Substitutions in a nanobody against a Sphingomonas DUF6950 protein

The starting design is a nanobody modelled against an arginine-rich surface of a DUF6950 domain-containing protein from Sphingomonas, with all three CDR loops touching the target.

Target sequence: MNLHDRAVATAVVVDRFRRRPFGWNGGTCIHLARAQMRAMGHRPPSIPRFQSAVGARRALAATGHEDIGSLLDTMLPRIVPAQMWVGDLAMVPSEDGLGALAVADGGGTLFMYHAGAEWLANVKDAMTDVVAAWRL

Starting nanobody: EVQLVESGGGVVQPGRSLRLSCAASGFSISDYDMSWVRQAPGKGLEWIGDIDMLGDTQYNPSLKSLVTISRDDSTNTLYLQMNSLRAEDTAIYYCAKGVLFVPGSYDLWGKGTLVTVSS

Predicted starting complex, target first:
Amino acid sequence: MNLHDRAVATAVVVDRFRRRPFGWNGGTCIHLARAQMRAMGHRPPSIPRFQSAVGARRALAATGHEDIGSLLDTMLPRIVPAQMWVGDLAMVPSEDGLGALAVADGGGTLFMYHAGAEWLANVKDAMTDVVAAWRL
Amino acid sequence: EVQLVESGGGVVQPGRSLRLSCAASGFSISDYDMSWVRQAPGKGLEWIGDIDMLGDTQYNPSLKSLVTISRDDSTNTLYLQMNSLRAEDTAIYYCAKGVLFVPGSYDLWGKGTLVTVSS
């Protein structure tokens, strides 16, 4: 996909999730990342319903992967965070230890559900917090 | 009993449309990624598309303009709408339930419904 097509696909996903409040049944950073992967033409695996961070961590453990990043590595190329384009995935540390997944806008802003927020946020100046990134 | 049962197949003329149904029992289709897959005579399995737990659809790029997947949670039924059918769309059409955390794998299949596109 060219950068224009990436921006259009990303805008569709972000617009959809702006109307979806945080909730374990479909409004988490995992659901956002999965939707972005699908919009970019990837076929990520099915995920279970989970009701908490503990539930999500249990589901991840059942895959045999120690963290979400190692699971993503089986599906996507890992890149240096400075190399992200619009629509790429970023990971920042999170209080629950899973890592929070975010979608890059290409200009240094991340779209994500951050701790304590009810709604999807535009998080500026978060690039120094990015611990991993993937090309979609 | 846990099962998927496809229906709506048959002989149809080229250029026509057809809607296939997949009735599920023993589990809720809204809890899983649900897929349509087809197998033409002498060919391998071809993924058509799927619908996820949030109702979002994804399609094989070669079929995207010709197919629509939907579901009705109240009747626990998955649908495949196919338009502008061609002879090469002749196949057995299956619905399938995704395996958690394993891409492209299915742990429950229907027996399939045959679609024959023929003048």
């Amino acid at each position: 996909m060219n950068l224009h097509d990436r921006a259009v696909a990303t805008a569709v996903v972000v617009d959809r999730f702006r109307r979806r409040p945080f909730g374990w049944n479909g409004g988490t950073c995992i659901h956002l990342a999965r939707a972005q992967m699908r919009a970019m033409g990837h076929r990520p695996p099915s995920i279970p319903r989970f009701q908490s961070a503990v539930g999500a961590r249990r589901a991840l453990a059942a895959t045999g992967h120690e963290d979400i990043g190692s699971l993503l590595d089986t599906m996507l190329p890992r890149i240096v965070p400075a190399q992200m384009w619009v629509g790429d995935l970023a990971m920042v540390p999170s209080e629950d230890g899973l890592g929070a997944l975010a979608v890059a806008d290409g200009g240094g802003t991340l779209f994500m559900y951050h701790a304590g927020a009810e709604w999807l946020a535009n998080v500026k100046d978060a690039m120094t917090d990015v611990v991993a990134a993937w090309r979609l | 009993e846990v099962q998927l049962v496809e229906s709506g197949g048959g002989v149809v003329q080229p250029g026509r449309s057809l809607r296939l149904s997949c009735a599920a029992s023993g589990f809720s289709i809204s809890d899983y990624d649900m897929s349509w897959v087809r197998q033409a005579p002498g060919k391998g399995l071809e993924w058509i598309g799927d619908i996820d737990m949030l109702g979002d659809t994804q399609y094989n790029p070669s079929l995207k303009s010709l197919v629509t997947i939907s579901r009705d949670d109240s009747t626990n039924t998955l649908y495949l709408q196919m338009n502008s059918l061609r002879a090469e769309d002749t196949a057995i059409y299956y619905c399938a339930k995704g395996v958690l955390f394993v891409p492209g794998s299915y742990d429950l299949w229907g027996k399939g419904t045959l679609v024959t596109v023929s003048s």

All structures and binding changes here come from a computational model's assessment of each variant, and none is measured. Residues are numbered sequentially along each chain, without an antibody numbering scheme.

In the binder's CDR1, Asp31 forms a salt bridge with target Arg49, and Asp33 with target Arg34. In CDR2, Asp50, Asp52, Asp56 and Gln58 gather around target Arg38, which lies in a helix. CDR3 rests along the target loop from Pro45 to Pro48, while the binder's Tyr106 and framework Trp47 meet target Arg43. Each variant is compared with the template, the best design so far, which at first is this starting design.

Problem: What does Asp52Gln, in CDR2, do to the design?

Solution: It is predicted to weaken binding. Asp52 forms salt bridges with target Arg34 and Arg38. Glutamine still lies against Arg38 but, being neutral, makes neither bridge, which probably accounts for the drop. The template keeps Asp52.

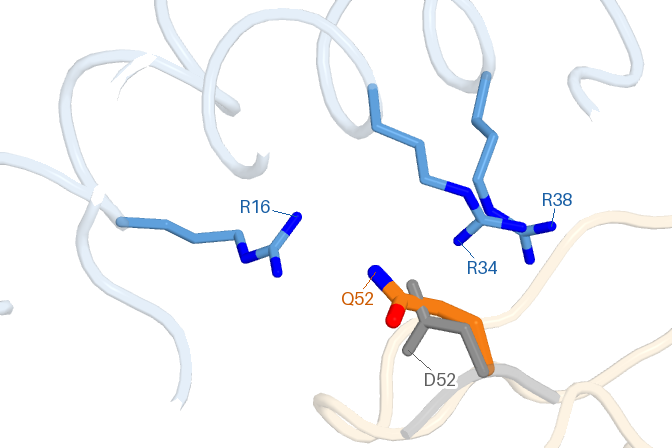
Asp52Gln is shown with the old side chain in gray, the new one in orange, and target Arg16, Arg34 and Arg38 in blue. The close-ups each come from a single predicted structure, whose polar contacts are dashed; only those that persist from model to model count as bonds in the text.

Problem: How does Asp50Pro, at the start of CDR2, fare?

Solution: This variant ranks far worse and is set aside. Asp50 pairs with the positive charge of target Arg38, whereas the proline variant cannot be placed reliably on the target. Proline both removes the charge and constrains the backbone, and this variant alone cannot separate those effects.

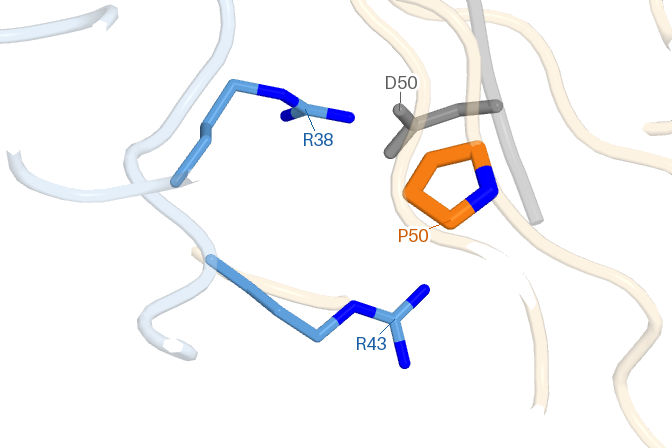
Asp50Pro is shown with target Arg38 and Arg43.

Problem: What follows from Asp33Trp in CDR1?

Solution: The substitution is predicted to impair binding severely, so Asp33 stays. The aspartate bridges to target Arg34 and also touches and hydrogen-bonds to target Ser46. With tryptophan, no dependable arrangement of the complex emerges. A bulky, uncharged ring is presumably a poor match for this polar spot.

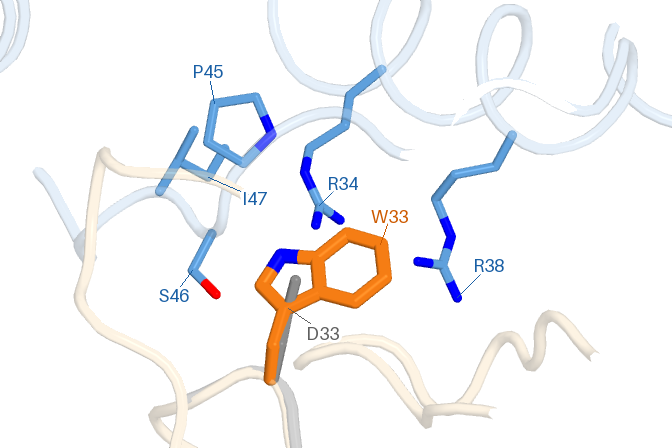
The Asp33Trp variant is laid onto the template's pose, beside target Arg34, Arg38, Pro45, Ser46 and Ile47.

Problem: Where does Ser30Met, also in CDR1, rank?

Solution: It ranks about level with the template and is not kept. Both residues hydrogen-bond to target Arg49 through the binder's backbone, a contact that needs no particular side chain.

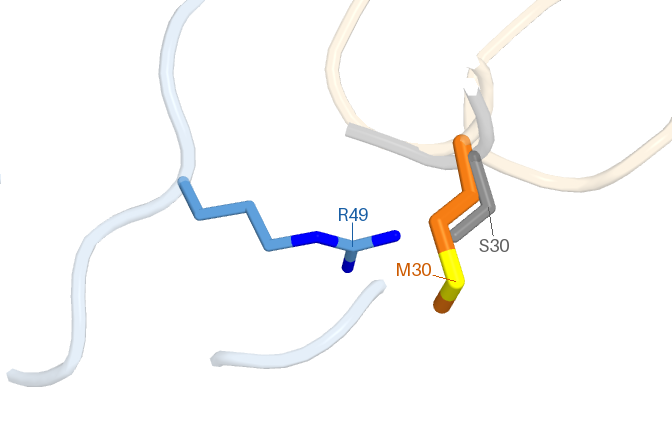
Ser30Met is shown beside target Arg49.

Problem: What is the effect of Val99Gly in CDR3?

Solution: Predicted binding is essentially unchanged. Valine only grazes target Ser46, and glycine is similarly marginal near Pro45 and Ser46, so the side chain seems to add little to the interface. Val99 remains.

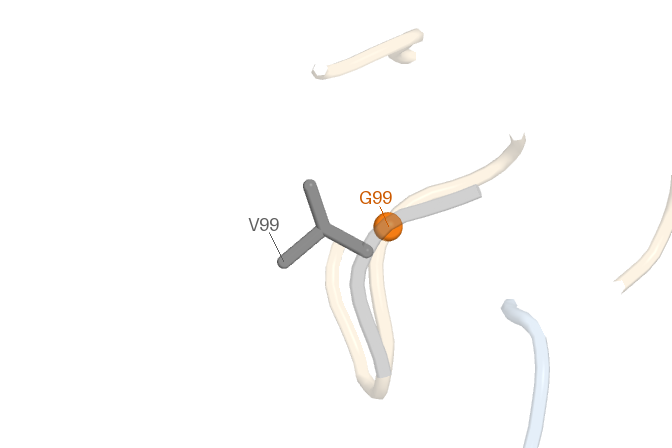
Val99Gly is shown with no target residue close enough to be drawn.

Problem: How does Asp50Gln in CDR2 compare with the template?

Solution: It is predicted to weaken binding greatly and is dropped. Glutamine cannot reproduce the salt bridge to target Arg38, and the binder's placement again becomes uncertain. Since glutamine lacks proline's backbone constraint, loss of the charge is the simplest explanation for both results at this position.

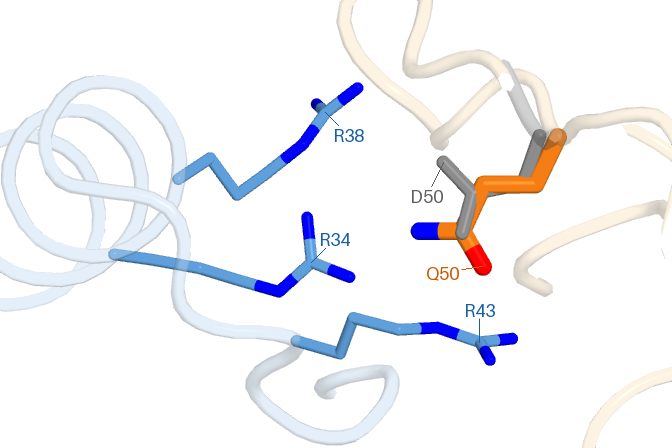
Asp50Gln is shown with target Arg34, Arg38 and Arg43.

Problem: What happens with Gly98Ala, at the start of CDR3?

Solution: It is predicted to improve binding, and this variant becomes the template. Alanine, like glycine, only brushes target Ser46, so its own contacts do not explain the gain. Nearby, binder Phe101 now also rests against target Ala62. Alanine allows fewer backbone conformations than glycine and may steady the loop in a useful shape.

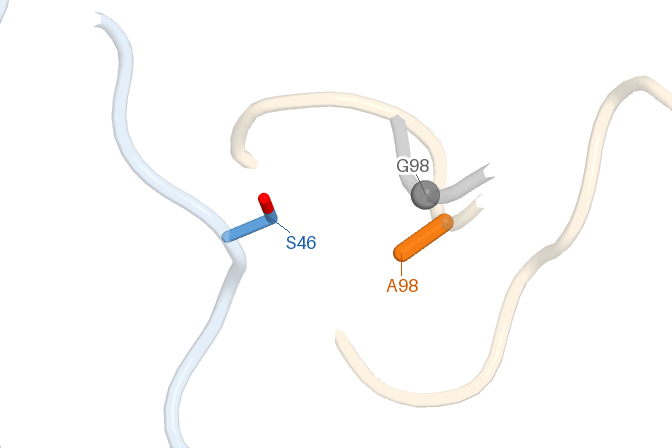
Gly98Ala is shown beside target Ser46.

Problem: With Ala98 in place, what does Ser30Asp in CDR1 do?

Solution: The ranking hardly moves, and Ser30 stays. Aspartate keeps the backbone hydrogen bond to target Arg49 and adds a salt bridge to it. The new pairing may be worth little because binder Asp31 already offers that arginine a negative charge.

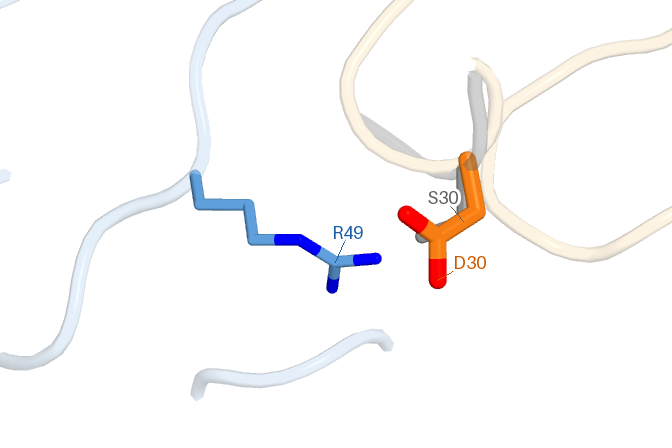
Ser30Asp is shown beside target Arg49.

Problem: How does Leu100Ile in CDR3 fare?

Solution: It ranks about the same and is not carried forward. Both isomers lie against target Ser46, Ile47 and Pro48, apparently supplying similar hydrophobic surface. Binder Asp33 regains its hydrogen bond to target Ser46, which the current template's model lacks, without evident benefit.

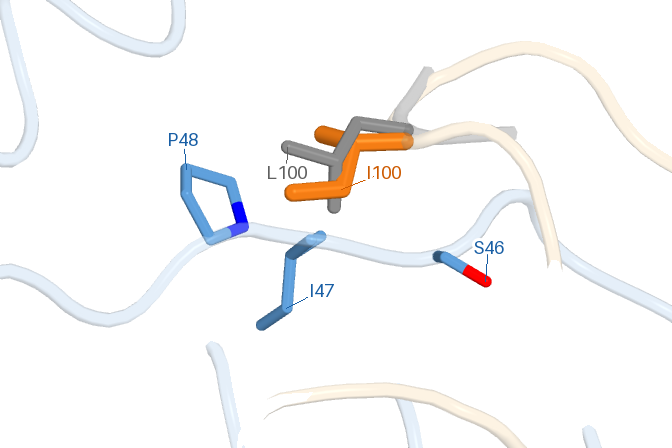
Leu100Ile is shown with target Ser46, Ile47 and Pro48.

Problem: What comes of Met53Phe in CDR2?

Solution: Binding is predicted to stay much as it is. In the template, methionine touches target Ile47, and the phenylalanine ring reaches Arg49 as well. Binder Leu54 gains contact with target His31, and the bond from binder Asp33 to target Ser46 reappears. These additions do not lift the ranking, so Met53 is retained.

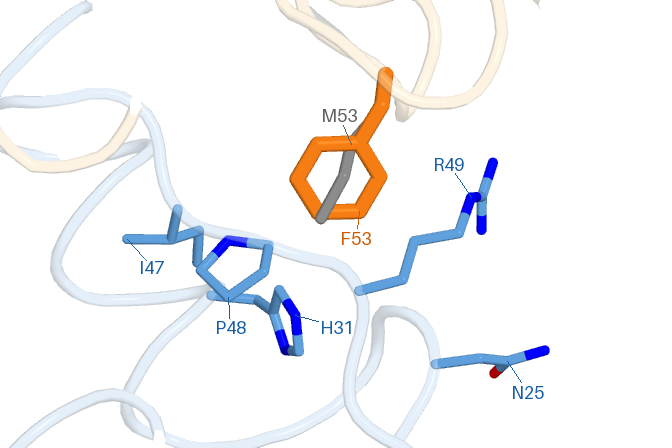
Met53Phe is shown with target Asn25, His31, Ile47, Pro48 and Arg49.

Problem: Where does Asp52Leu in CDR2 rank?

Solution: It ranks far worse, leaving the template unchanged. Aspartate's salt bridges to target Arg34 and Arg38 are impossible for leucine, and the model finds no trustworthy fit for the variant. Glutamine costs less here, although on the earlier template, perhaps because a polar amide is easier to accommodate beside arginines than a hydrocarbon.

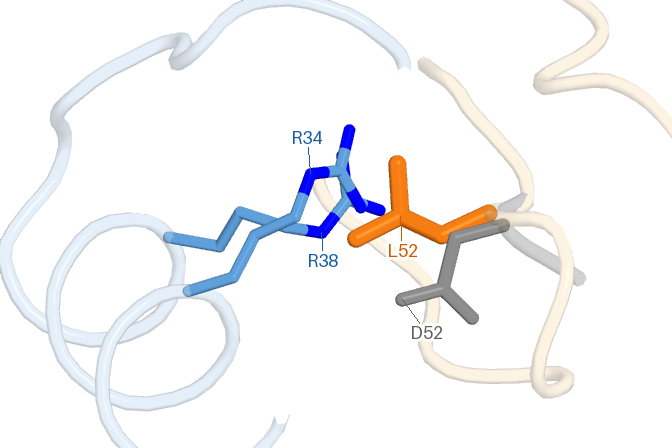
The Asp52Leu variant is laid onto the template's pose, beside target Arg34 and Arg38.

Problem: What does Leu54Ile in CDR2 change?

Solution: It makes no appreciable difference to predicted binding. The template's leucine skims target Phe17, Arg20, Asn25, Gly26 and His31, while isoleucine settles against Gly26. This looks like a loose contact that either shape can serve, and Leu54 stays.

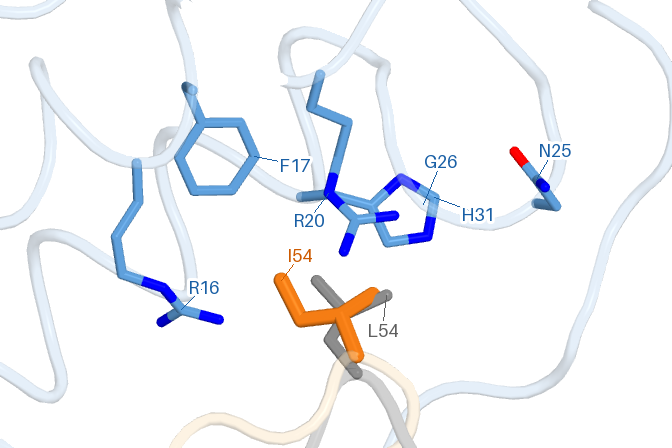
Leu54Ile is shown among target Arg16, Phe17, Arg20, Asn25, Gly26 and His31.

Problem: What is the outcome of Asp56Ser in CDR2?

Solution: The variant ranks on a par with the template and is not adopted. In the template, Asp56 forms salt bridges with target Arg16 and Arg38. Serine gives these up, but hydrogen-bonds to Arg16 and preserves the bond from its backbone to Arg38. Those polar contacts may suffice, making this charge more dispensable than those at binder positions 50 and 52.

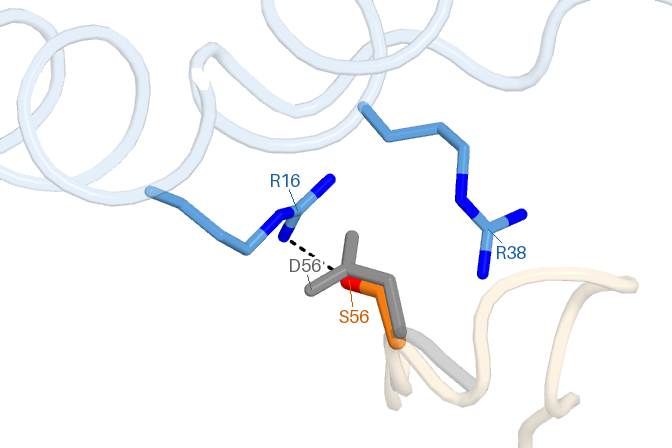
Asp56Ser is shown with target Arg16 and Arg38.

Problem: How does the design respond to Gln58Trp in CDR2?

Solution: The substitution is predicted to impair binding sharply and is rejected. Glutamine hydrogen-bonds to the backbone of target Arg38 and His42, and to the Arg38 side chain. Tryptophan lies against target Ala35 and Arg38 but makes none of these bonds. Binder Asp52 also loses its salt bridge and packing with Arg38, and binder Asp56 its backbone bond to that residue. Binder Asp50, Leu54 and Pro103 gain packing against target Arg38, Arg20 and Pro44 respectively, which apparently cannot make up for the disturbed polar network.

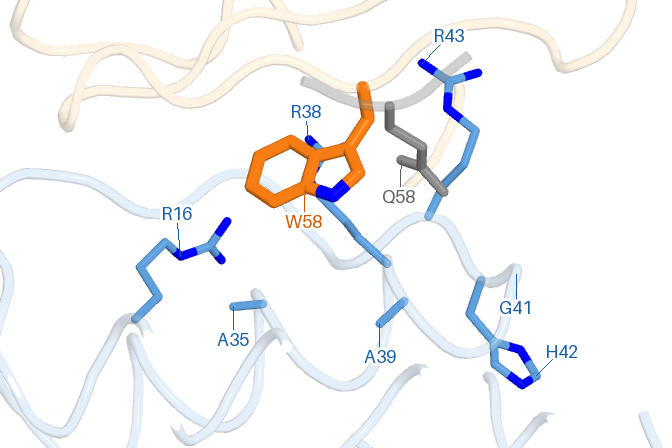
Gln58Trp is shown with target residues including Ala35, Arg38, His42 and Arg43.

Problem: What does Leu100Phe in CDR3 do?

Solution: It is predicted to strengthen binding, and the variant becomes the template. Phenylalanine meets the same target residues as leucine: Ser46, Ile47 and Pro48. Its broad ring may cover this loop more fully than leucine or isoleucine, and aromatic rings often sit well against proline. The hydrogen bond from binder Asp33 to target Ser46 returns too, but it also does so in variants that rank level, so it is unlikely to be the sole cause.

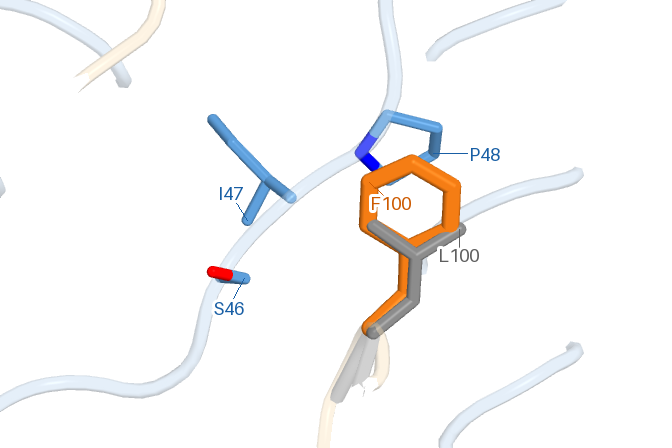
Leu100Phe is shown with target Ser46, Ile47 and Pro48.

The best design overall carries Gly98Ala and Leu100Phe. It ranks far better than the starting design, and its interface is predicted with confidence.

Final nanobody: EVQLVESGGGVVQPGRSLRLSCAASGFSISDYDMSWVRQAPGKGLEWIGDIDMLGDTQYNPSLKSLVTISRDDSTNTLYLQMNSLRAEDTAIYYCAKAVFFVPGSYDLWGKGTLVTVSS

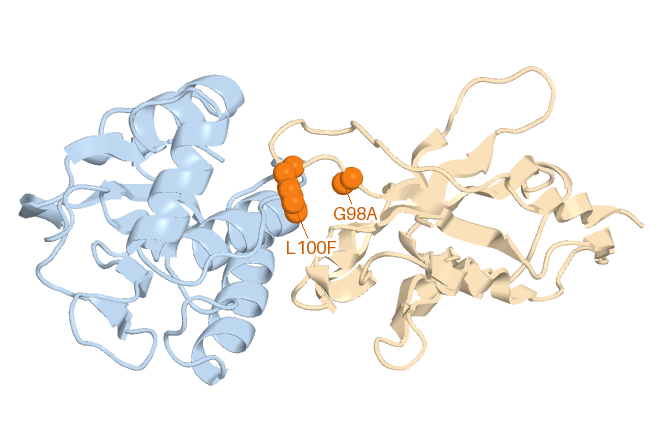
The whole final complex is shown with the target in pale blue, the binder in pale orange, and binder side chains Ala98 and Phe100 as orange spheres.

For this target, the predictions favor a binder that meets Arg34 and Arg38 with short acidic side chains, here Asp33, Asp50 and Asp52, supported by the hydrogen bonds of Gln58. Along the target loop from Ser46 to Pro48, they favor an aromatic ring at binder position 100, with alanine preferred to glycine at 98. Binder Phe101 bonds backbone to backbone with target Ser46 and reaches the helix bearing Ala59, Ala62 and Thr63, although no variant tests its importance.

Binder positions 30, 53, 54, 56 and 99 tolerate the substitutions tried, and an extra contact there need not improve predicted binding. The changes to avoid are removing the negative charge at 50 or 52 and putting a bulky ring in place of the polar side chain at 33 or 58.